The target is a cysteine-rich VLP domain-containing protein from Eubacteriales, possibly just one domain of it. The site combines a helical surface, where charged and hydrophobic side chains mix, with loops that offer both nonpolar patches and exposed backbone.

Target sequence: MNVCKRCLLSRMSAEAFQNIKENIELIPDEKKADEALYKKRLEICTECDCLINGMCSKCGCFVEMRAAFAVSRCPHENKLW

The starting binder, an antibody Fv: VH: QVQLVQSGAEVKKPGASVKVSCKASGYDIYLDYIHWVRQAPGQGLEWMGYIHPGKDSTKYHQNFKDRVTMTRDTSISTAYMELSRLRSDDTAVYYCARQSFEHPLHNILDYWGQGTTVTVSS VL: DIVMSQSPSSLSASVGDRVTITCKSSQSLLLPDFGRYGLAWYQQKPGKSPKLLIYWAYILFSGVPDRFSGSGSGTDFTLTISSLQPEDFATYYCQQYYDPPTFGQGTKLEIK

Predicted complex (target, then binder):
Amino acid sequence: MNVCKRCLLSRMSAEAFQNIKENIELIPDEKKADEALYKKRLEICTECDCLINGMCSKCGCFVEMRAAFAVSRCPHENKLW
Amino acid sequence: QVQLVQSGAEVKKPGASVKVSCKASGYDIYLDYIHWVRQAPGQGLEWMGYIHPGKDSTKYHQNFKDRVTMTRDTSISTAYMELSRLRSDDTAVYYCARQSFEHPLHNILDYWGQGTTVTVSS
Amino acid sequence: DIVMSQSPSSLSASVGDRVTITCKSSQSLLLPDFGRYGLAWYQQKPGKSPKLLIYWAYILFSGVPDRFSGSGSGTDFTLTISSLQPEDFATYYCQQYYDPPTFGQGTKLEIK
């Protein structure tokens, strides 16, 4: 079992991340997190112990996808973002 | 609140077609896959395929690929499944189910429609 | 297609019992790039649609009581209800994530 703590999917698998990237591009501009918000959310996730293999252990979701949607909130009980 | 509401029951003759609708509310249908799963009377669950409404891309199980068409109208947040050349063994409850955009690579079906009973009889 | 086999096919139990239902796949459900098992559990009551209980083999879906838990690895998985409640009498299905997704044949849990 390959474990990469605090690793984004984009660092682990270019092929899988391409699918995520395509889905992010489909988000309507008014619903998409702006670049600064997105970057800030990912910086928080890459310092979180819950990020394993590009996925948050709280929701089992890819953080690079969840963070891209403006109204999304961190699934951690402490709401880190 | 995520909700999938399907069209009403249908009674069809062999050889006809049926088109089931699935209207989504509480989320943006554009981003999430919609799967179609059926259940024959007293039987288990059988996956038929999915559509990604935003990409308008589909995948069909081999058993249905020649007879099923999955479409959508994102302007009214609705997905459709049409099954043609109906046979008596197509009698089943047909469900739509959502795969959240947060799980785009994996077939996790978090919310299901109420089901649509399709009866095919002579 | 990956075949999912559930046991038992049916089960009678009393309120308060600890219940286990097993699911076996014809091949490993490990997704090696993610270190997780691609398996979900659903509950279906008569005349109702399935409801997601557990995904990624172990994660409770939102709103699911913590008396439900998932365990297992490889090809062998278990759904456990730690203290059976009246509303838990239903049919339970496992589902694997590879393409095409497939379901177990179901386990009917009945009141004793």

Numbering runs sequentially along each chain. Binder residues are marked heavy or light, and all others belong to the target. Every structure and change in binding here is computed, not measured. Each variant is built from and compared with the reference, the best design so far.

## Variant 1: Two CDR-L1 positions

If the binder takes on light D33E + R36M, its engagement with the target is predicted to improve. Light D33 only grazes M12 and N53, whereas the glutamate makes a backbone hydrogen bond to N53. Light M36 rests against M55 as the arginine did, and an uncharged side chain may suit that nonpolar neighbor better. Light I59 also gains contact with C59. Both mutations enter the reference.

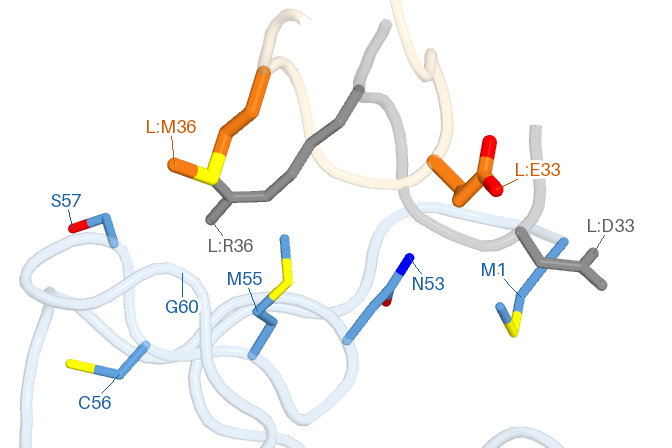
Light D33E + R36M near N53, M55 and S57, with old side chains gray, new ones orange and target residues blue. Here and below, any dashes link polar atoms that lie close in one sampled model; the text follows the consensus of the predictions, so the two can differ.

## Variant 2: Neighbors in CDR-L1

Predicted affinity for light F34Y + G35Q is improved. The tyrosine keeps the ring's contacts with N53, M55 and F62 while adding a hydroxyl. The glutamine just reaches V3 and I52, where glycine had no lasting contact. That extra reach may help, though the contacts change too little to explain much. Both mutations carry forward.

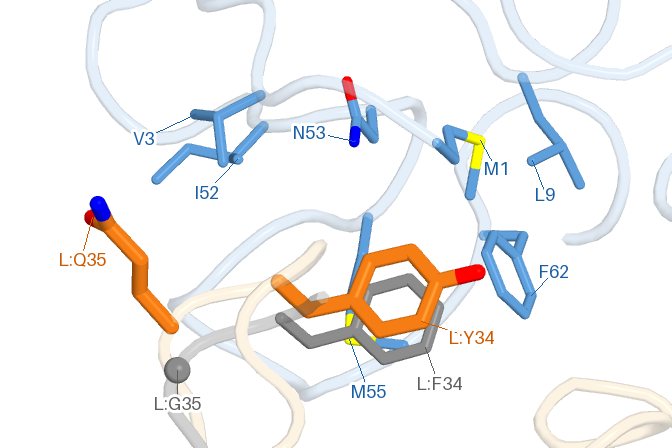
Light F34Y + G35Q beside V3, I52, N53, M55 and F62.

## Variant 3: CDR-H1 and CDR-H2

The heavy D28E + H52V variant's engagement is expected to hold steady. The longer heavy E28 keeps the salt bridge to K31 and also leans on P28. However, valine cannot make heavy H52's hydrogen bond to N23, and heavy E102 loses its packing against R66. Gains and losses may cancel, and the reference stays.

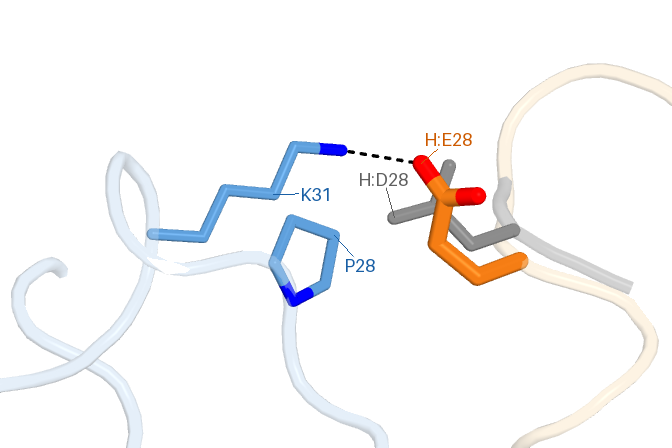
Heavy D28E with P28 and K31.

## Variant 4: Smaller, more polar side chains

With heavy L31T + F101N, the binder's predicted engagement is impaired. Heavy T31 still meets L26 and I27 but no longer reaches F69. Heavy F101 lay against N23, I27, M65 and F69, of which asparagine keeps only F69. Light Y34 also slips off N53. Thinner coverage of this largely hydrophobic patch is a plausible cause, though neither mutation can be blamed alone.

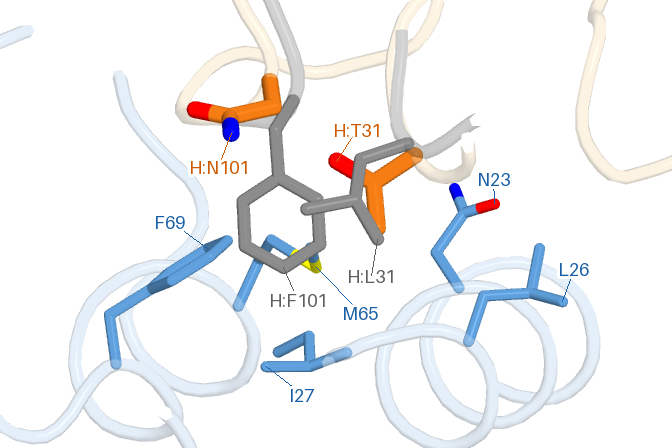
Heavy L31T + F101N facing N23, L26, I27, M65 and F69.

## Variant 5: Exchanging aromatics

Computed affinity for light Y55F + W56Y is reduced. Light 55 skims C59 either way, and light Y56 reproduces the tryptophan's contacts with M55 and G60, including the hydrogen bond to the G60 backbone. Heavy L105 loses N19, but heavy E102 and heavy H103 gain hydrogen bonds to the target's backbone. These contacts do not explain the decline.

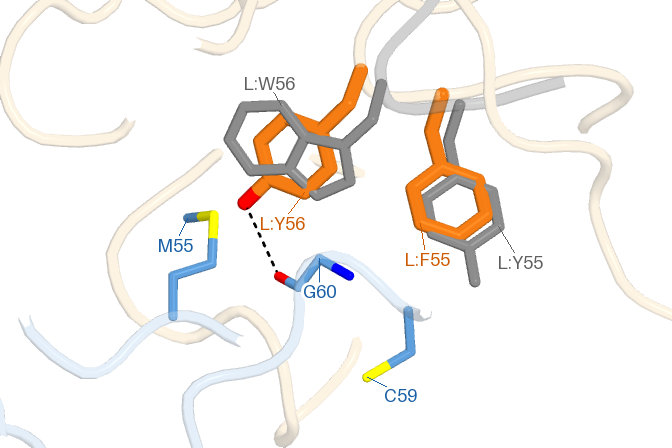
Light Y55F + W56Y alongside M55, C59 and G60.

## Variant 6: A proline and a tyrosine

The heavy P104K + light Y34T variant's modelled engagement falls sharply. In the reference, heavy P104 nestles against I20 and F62, while light Y34 covers N53, M55 and F62. The variant cannot be placed reliably on the target, so its contacts are unknown. Losing proline's rigidity, the aromatic ring or both could disrupt the fit around F62.

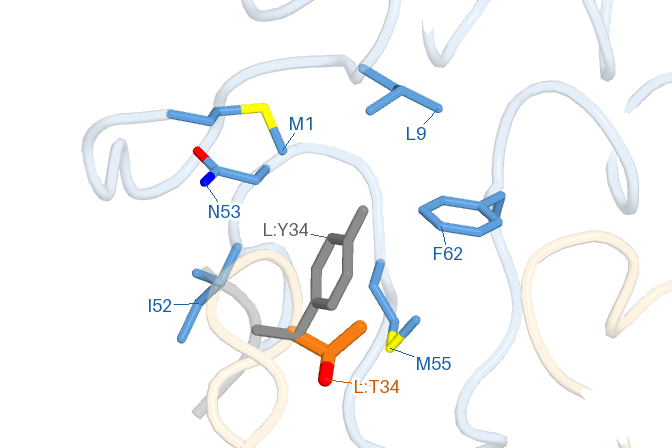
Light Y34T, laid onto the earlier design's pose, near N53, M55 and F62.

## Variant 7: CDR-H3 and CDR-L1

If the binder adopts heavy F101S + light L31Y, stronger engagement is predicted. Serine gives up the phenylalanine's packing against N23, I27, M65 and F69, and merely brushes the last two. Light 31 has no consistent target contact before or after. The contacts leave the gain unexplained, but suggest that heavy 101 needs no large ring. Both mutations join the reference.

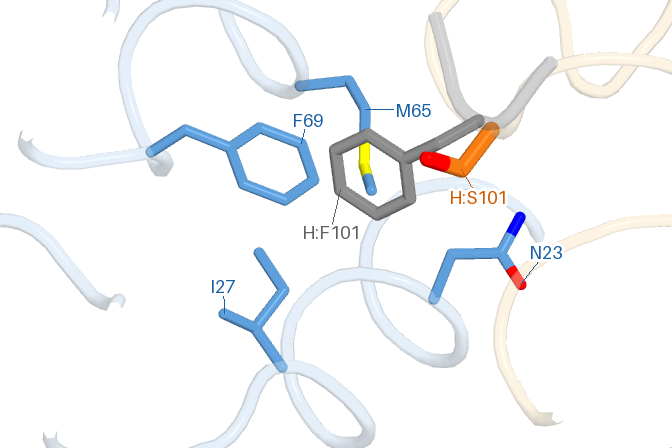
Heavy F101S opposite N23, I27, M65 and F69.

## Variant 8: More bulk in CDR-H3

Predicted affinity for heavy S101M + L105Y is essentially unaltered. Methionine restores packing against N23, M65 and F69. Tyrosine keeps the leucine's contacts with N19 and F62, adds I20 and hydrogen-bonds to the A16 backbone. Heavy K55 gains a hydrogen bond to N19 as heavy H52 loses its own to N23. The broader contact brings no clear computed benefit, so the reference stands.

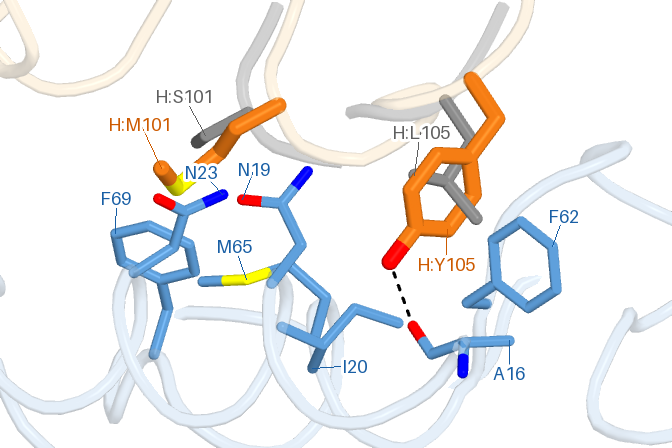
Heavy S101M + L105Y among A16, N19, I20, N23, F62, M65 and F69.

## Variant 9: A glutamate and a proline

The heavy E102A + P104M variant's engagement is predicted to weaken greatly. Alanine cannot form heavy E102's salt bridge with R66, and methionine replaces the proline seated against I20 and F62. No trustworthy bound structure emerges. The missing charge, a looser loop or both could be responsible.

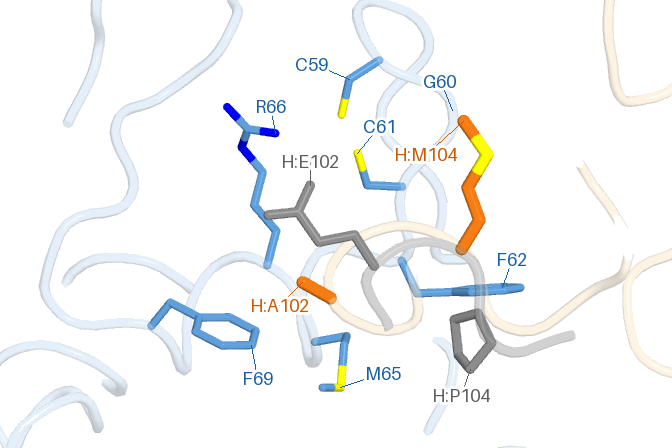
Heavy E102A + P104M near F62, M65 and R66.

## Variant 10: Aromatics in CDR-H3

With heavy S101W + H106F, predicted engagement is about the same. Tryptophan settles against F69, which serine only brushed, and phenylalanine adds M55 to the histidine's contact with F62. Heavy L105 picks up I20 and light Y34 picks up M1, while light Y55 loses its packing against C59. Extra bulk again seems to offer little, and neither mutation is kept.

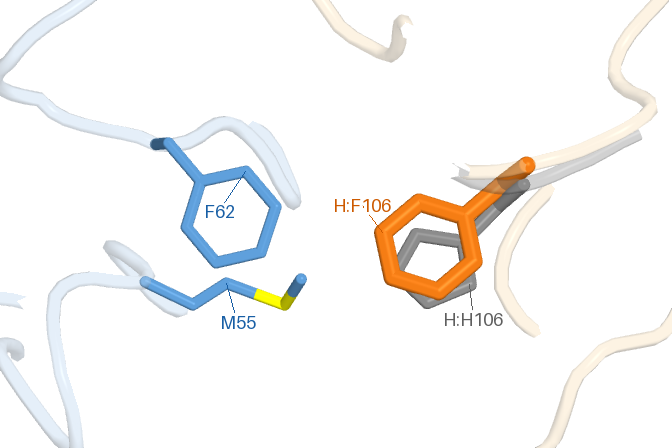
Heavy H106F beside M55 and F62.

## Variant 11: From polar to nonpolar

Modelled affinity for heavy K55M + light Q35V is severely compromised. Methionine still touches E22 but lacks the charge for the lysine's salt bridge. The shorter valine loses the contact that light Q35 makes with I52, and light I59 comes away from C59. Leaving E22 without its charged partner may account for part of the drop.

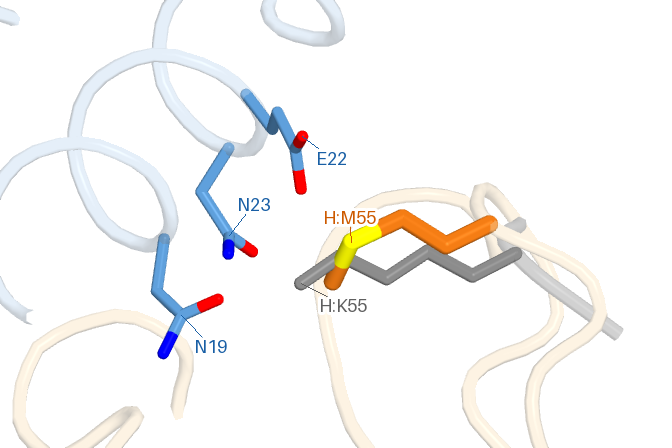
Heavy K55M with N19, E22 and N23.

## Variant 12: From rings to amides

The light Y34N + W56Q variant's predicted engagement fades markedly. Both original rings lie against M55, with light Y34 also covering N53 and F62, and light W56 hydrogen-bonding to the G60 backbone. The variant has no dependable placement on the target. Amides can form hydrogen bonds, but probably cannot replace those broad aromatic surfaces.

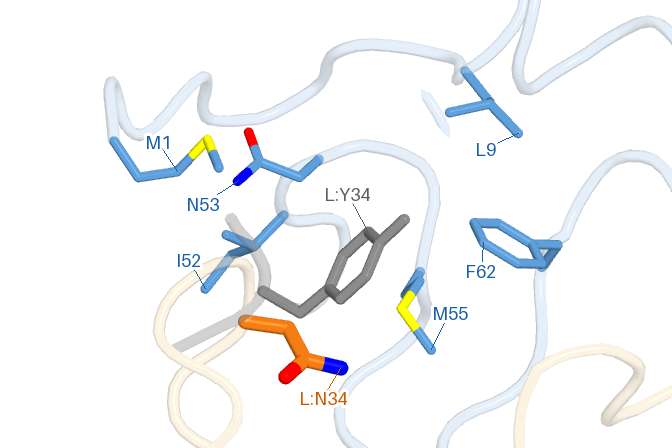
Light Y34N near N53, M55 and F62.

## Variant 13: CDR-H1 and CDR-L2

If the binder takes on heavy D28S + light I59V, weaker engagement is expected. Serine sits against P28, which aspartate only grazed, and valine retains the isoleucine's contact with C59. Light Y58 even gains a hydrogen bond to the S57 backbone. Nothing in these contacts accounts for the loss.

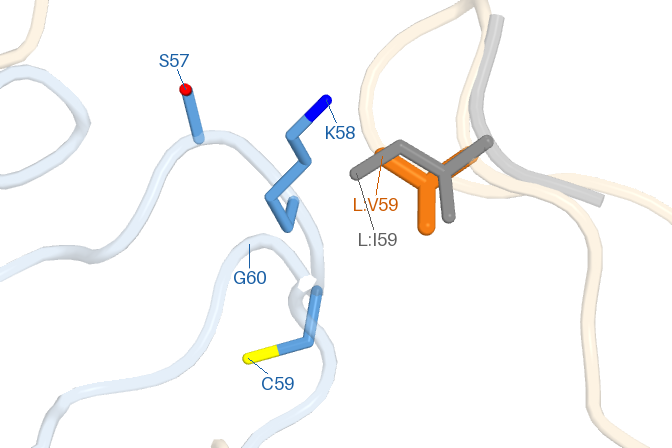
Light I59V next to S57, K58, C59 and G60.

## Variant 14: Two light-chain tyrosines

Computed affinity for light Y34L + Y58S is much lower. Leucine keeps F62 and makes a backbone hydrogen bond to N53, but loses the ring's packing against N53 and M55. Serine drops light Y58's faint contact with S57.

Elsewhere, heavy K55 loses its salt bridge to E22, and light E33 loses both M1 and its hydrogen bond to N53. New contacts with L26, A16 and M1, made by heavy K55, heavy L105 and light Q35 respectively, apparently fail to compensate.

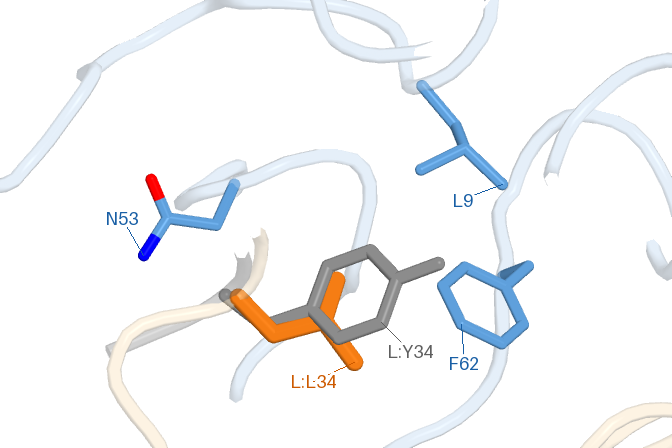
Light Y34L near L9, N53 and F62, with the old binder laid onto the new pose.

## Variant 15: Two glutamates

The heavy D28E + L105E variant's engagement is predicted to strengthen. Heavy E28 turns a glancing touch on P28 into packing and forms a salt bridge with K31. Heavy E105 trades the leucine's packing against N19 and F62 for a hydrogen bond to N19, and heavy K55 also bonds to N19. Polar partners seem to suit this helical surface, though the two mutations' shares cannot be separated. Both are kept.

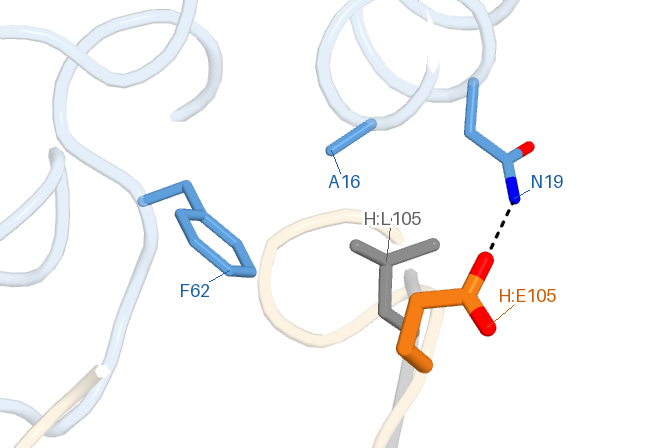
Heavy L105E with A16, N19 and F62.

## What the predictions favor

Variant 15 is the best design overall, with a confidently modelled interface and far better predicted binding than the start. It carries heavy D28E + F101S + L105E and light L31Y + D33E + F34Y + G35Q + R36M.

Final sequence: VH: QVQLVQSGAEVKKPGASVKVSCKASGYEIYLDYIHWVRQAPGQGLEWMGYIHPGKDSTKYHQNFKDRVTMTRDTSISTAYMELSRLRSDDTAVYYCARQSSEHPEHNILDYWGQGTTVTVSS VL: DIVMSQSPSSLSASVGDRVTITCKSSQSLLYPEYQMYGLAWYQQKPGKSPKLLIYWAYILFSGVPDRFSGSGSGTDFTLTISSLQPEDFATYYCQQYYDPPTFGQGTKLEIK

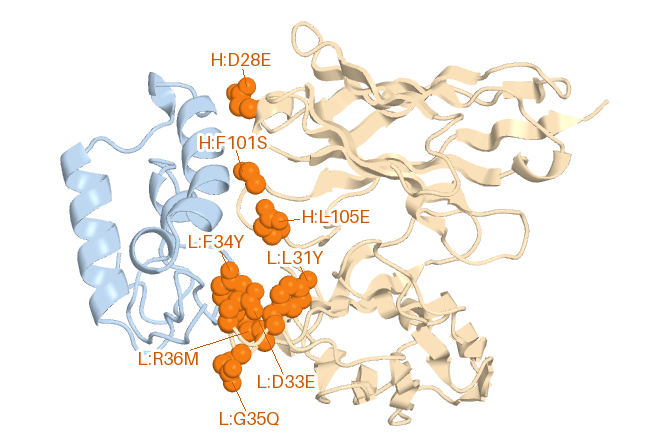
The final complex, with the target pale blue, the binder pale orange and side chains that differ from the start as orange spheres.

On the target's loops, the predictions favor aromatic and nonpolar cover. Light Y34, light W56 and light M36 gather around M55, and light I59 meets C59. Hydrogen bonds accompany this packing, from light W56 and heavy H103 to the G60 backbone, light Y55 to the C59 backbone and light E33 to N53.

On the helices, they favor matched charges and polar partners: heavy E28 for K31, heavy K55 for E22, heavy E102 for R66 and heavy E105 for N19. The hydrophobic spots take heavy L31 against L26, I27 and F69, and the compact heavy P104 against I20 and F62. Serine suffices at heavy 101, where added bulk shows no predicted advantage.

Because the mutations come in pairs, each single-position lesson is an inference. Still, the steepest predicted losses argue against removing the ring at light 34, replacing heavy P104, or neutralizing heavy K55 or heavy E102.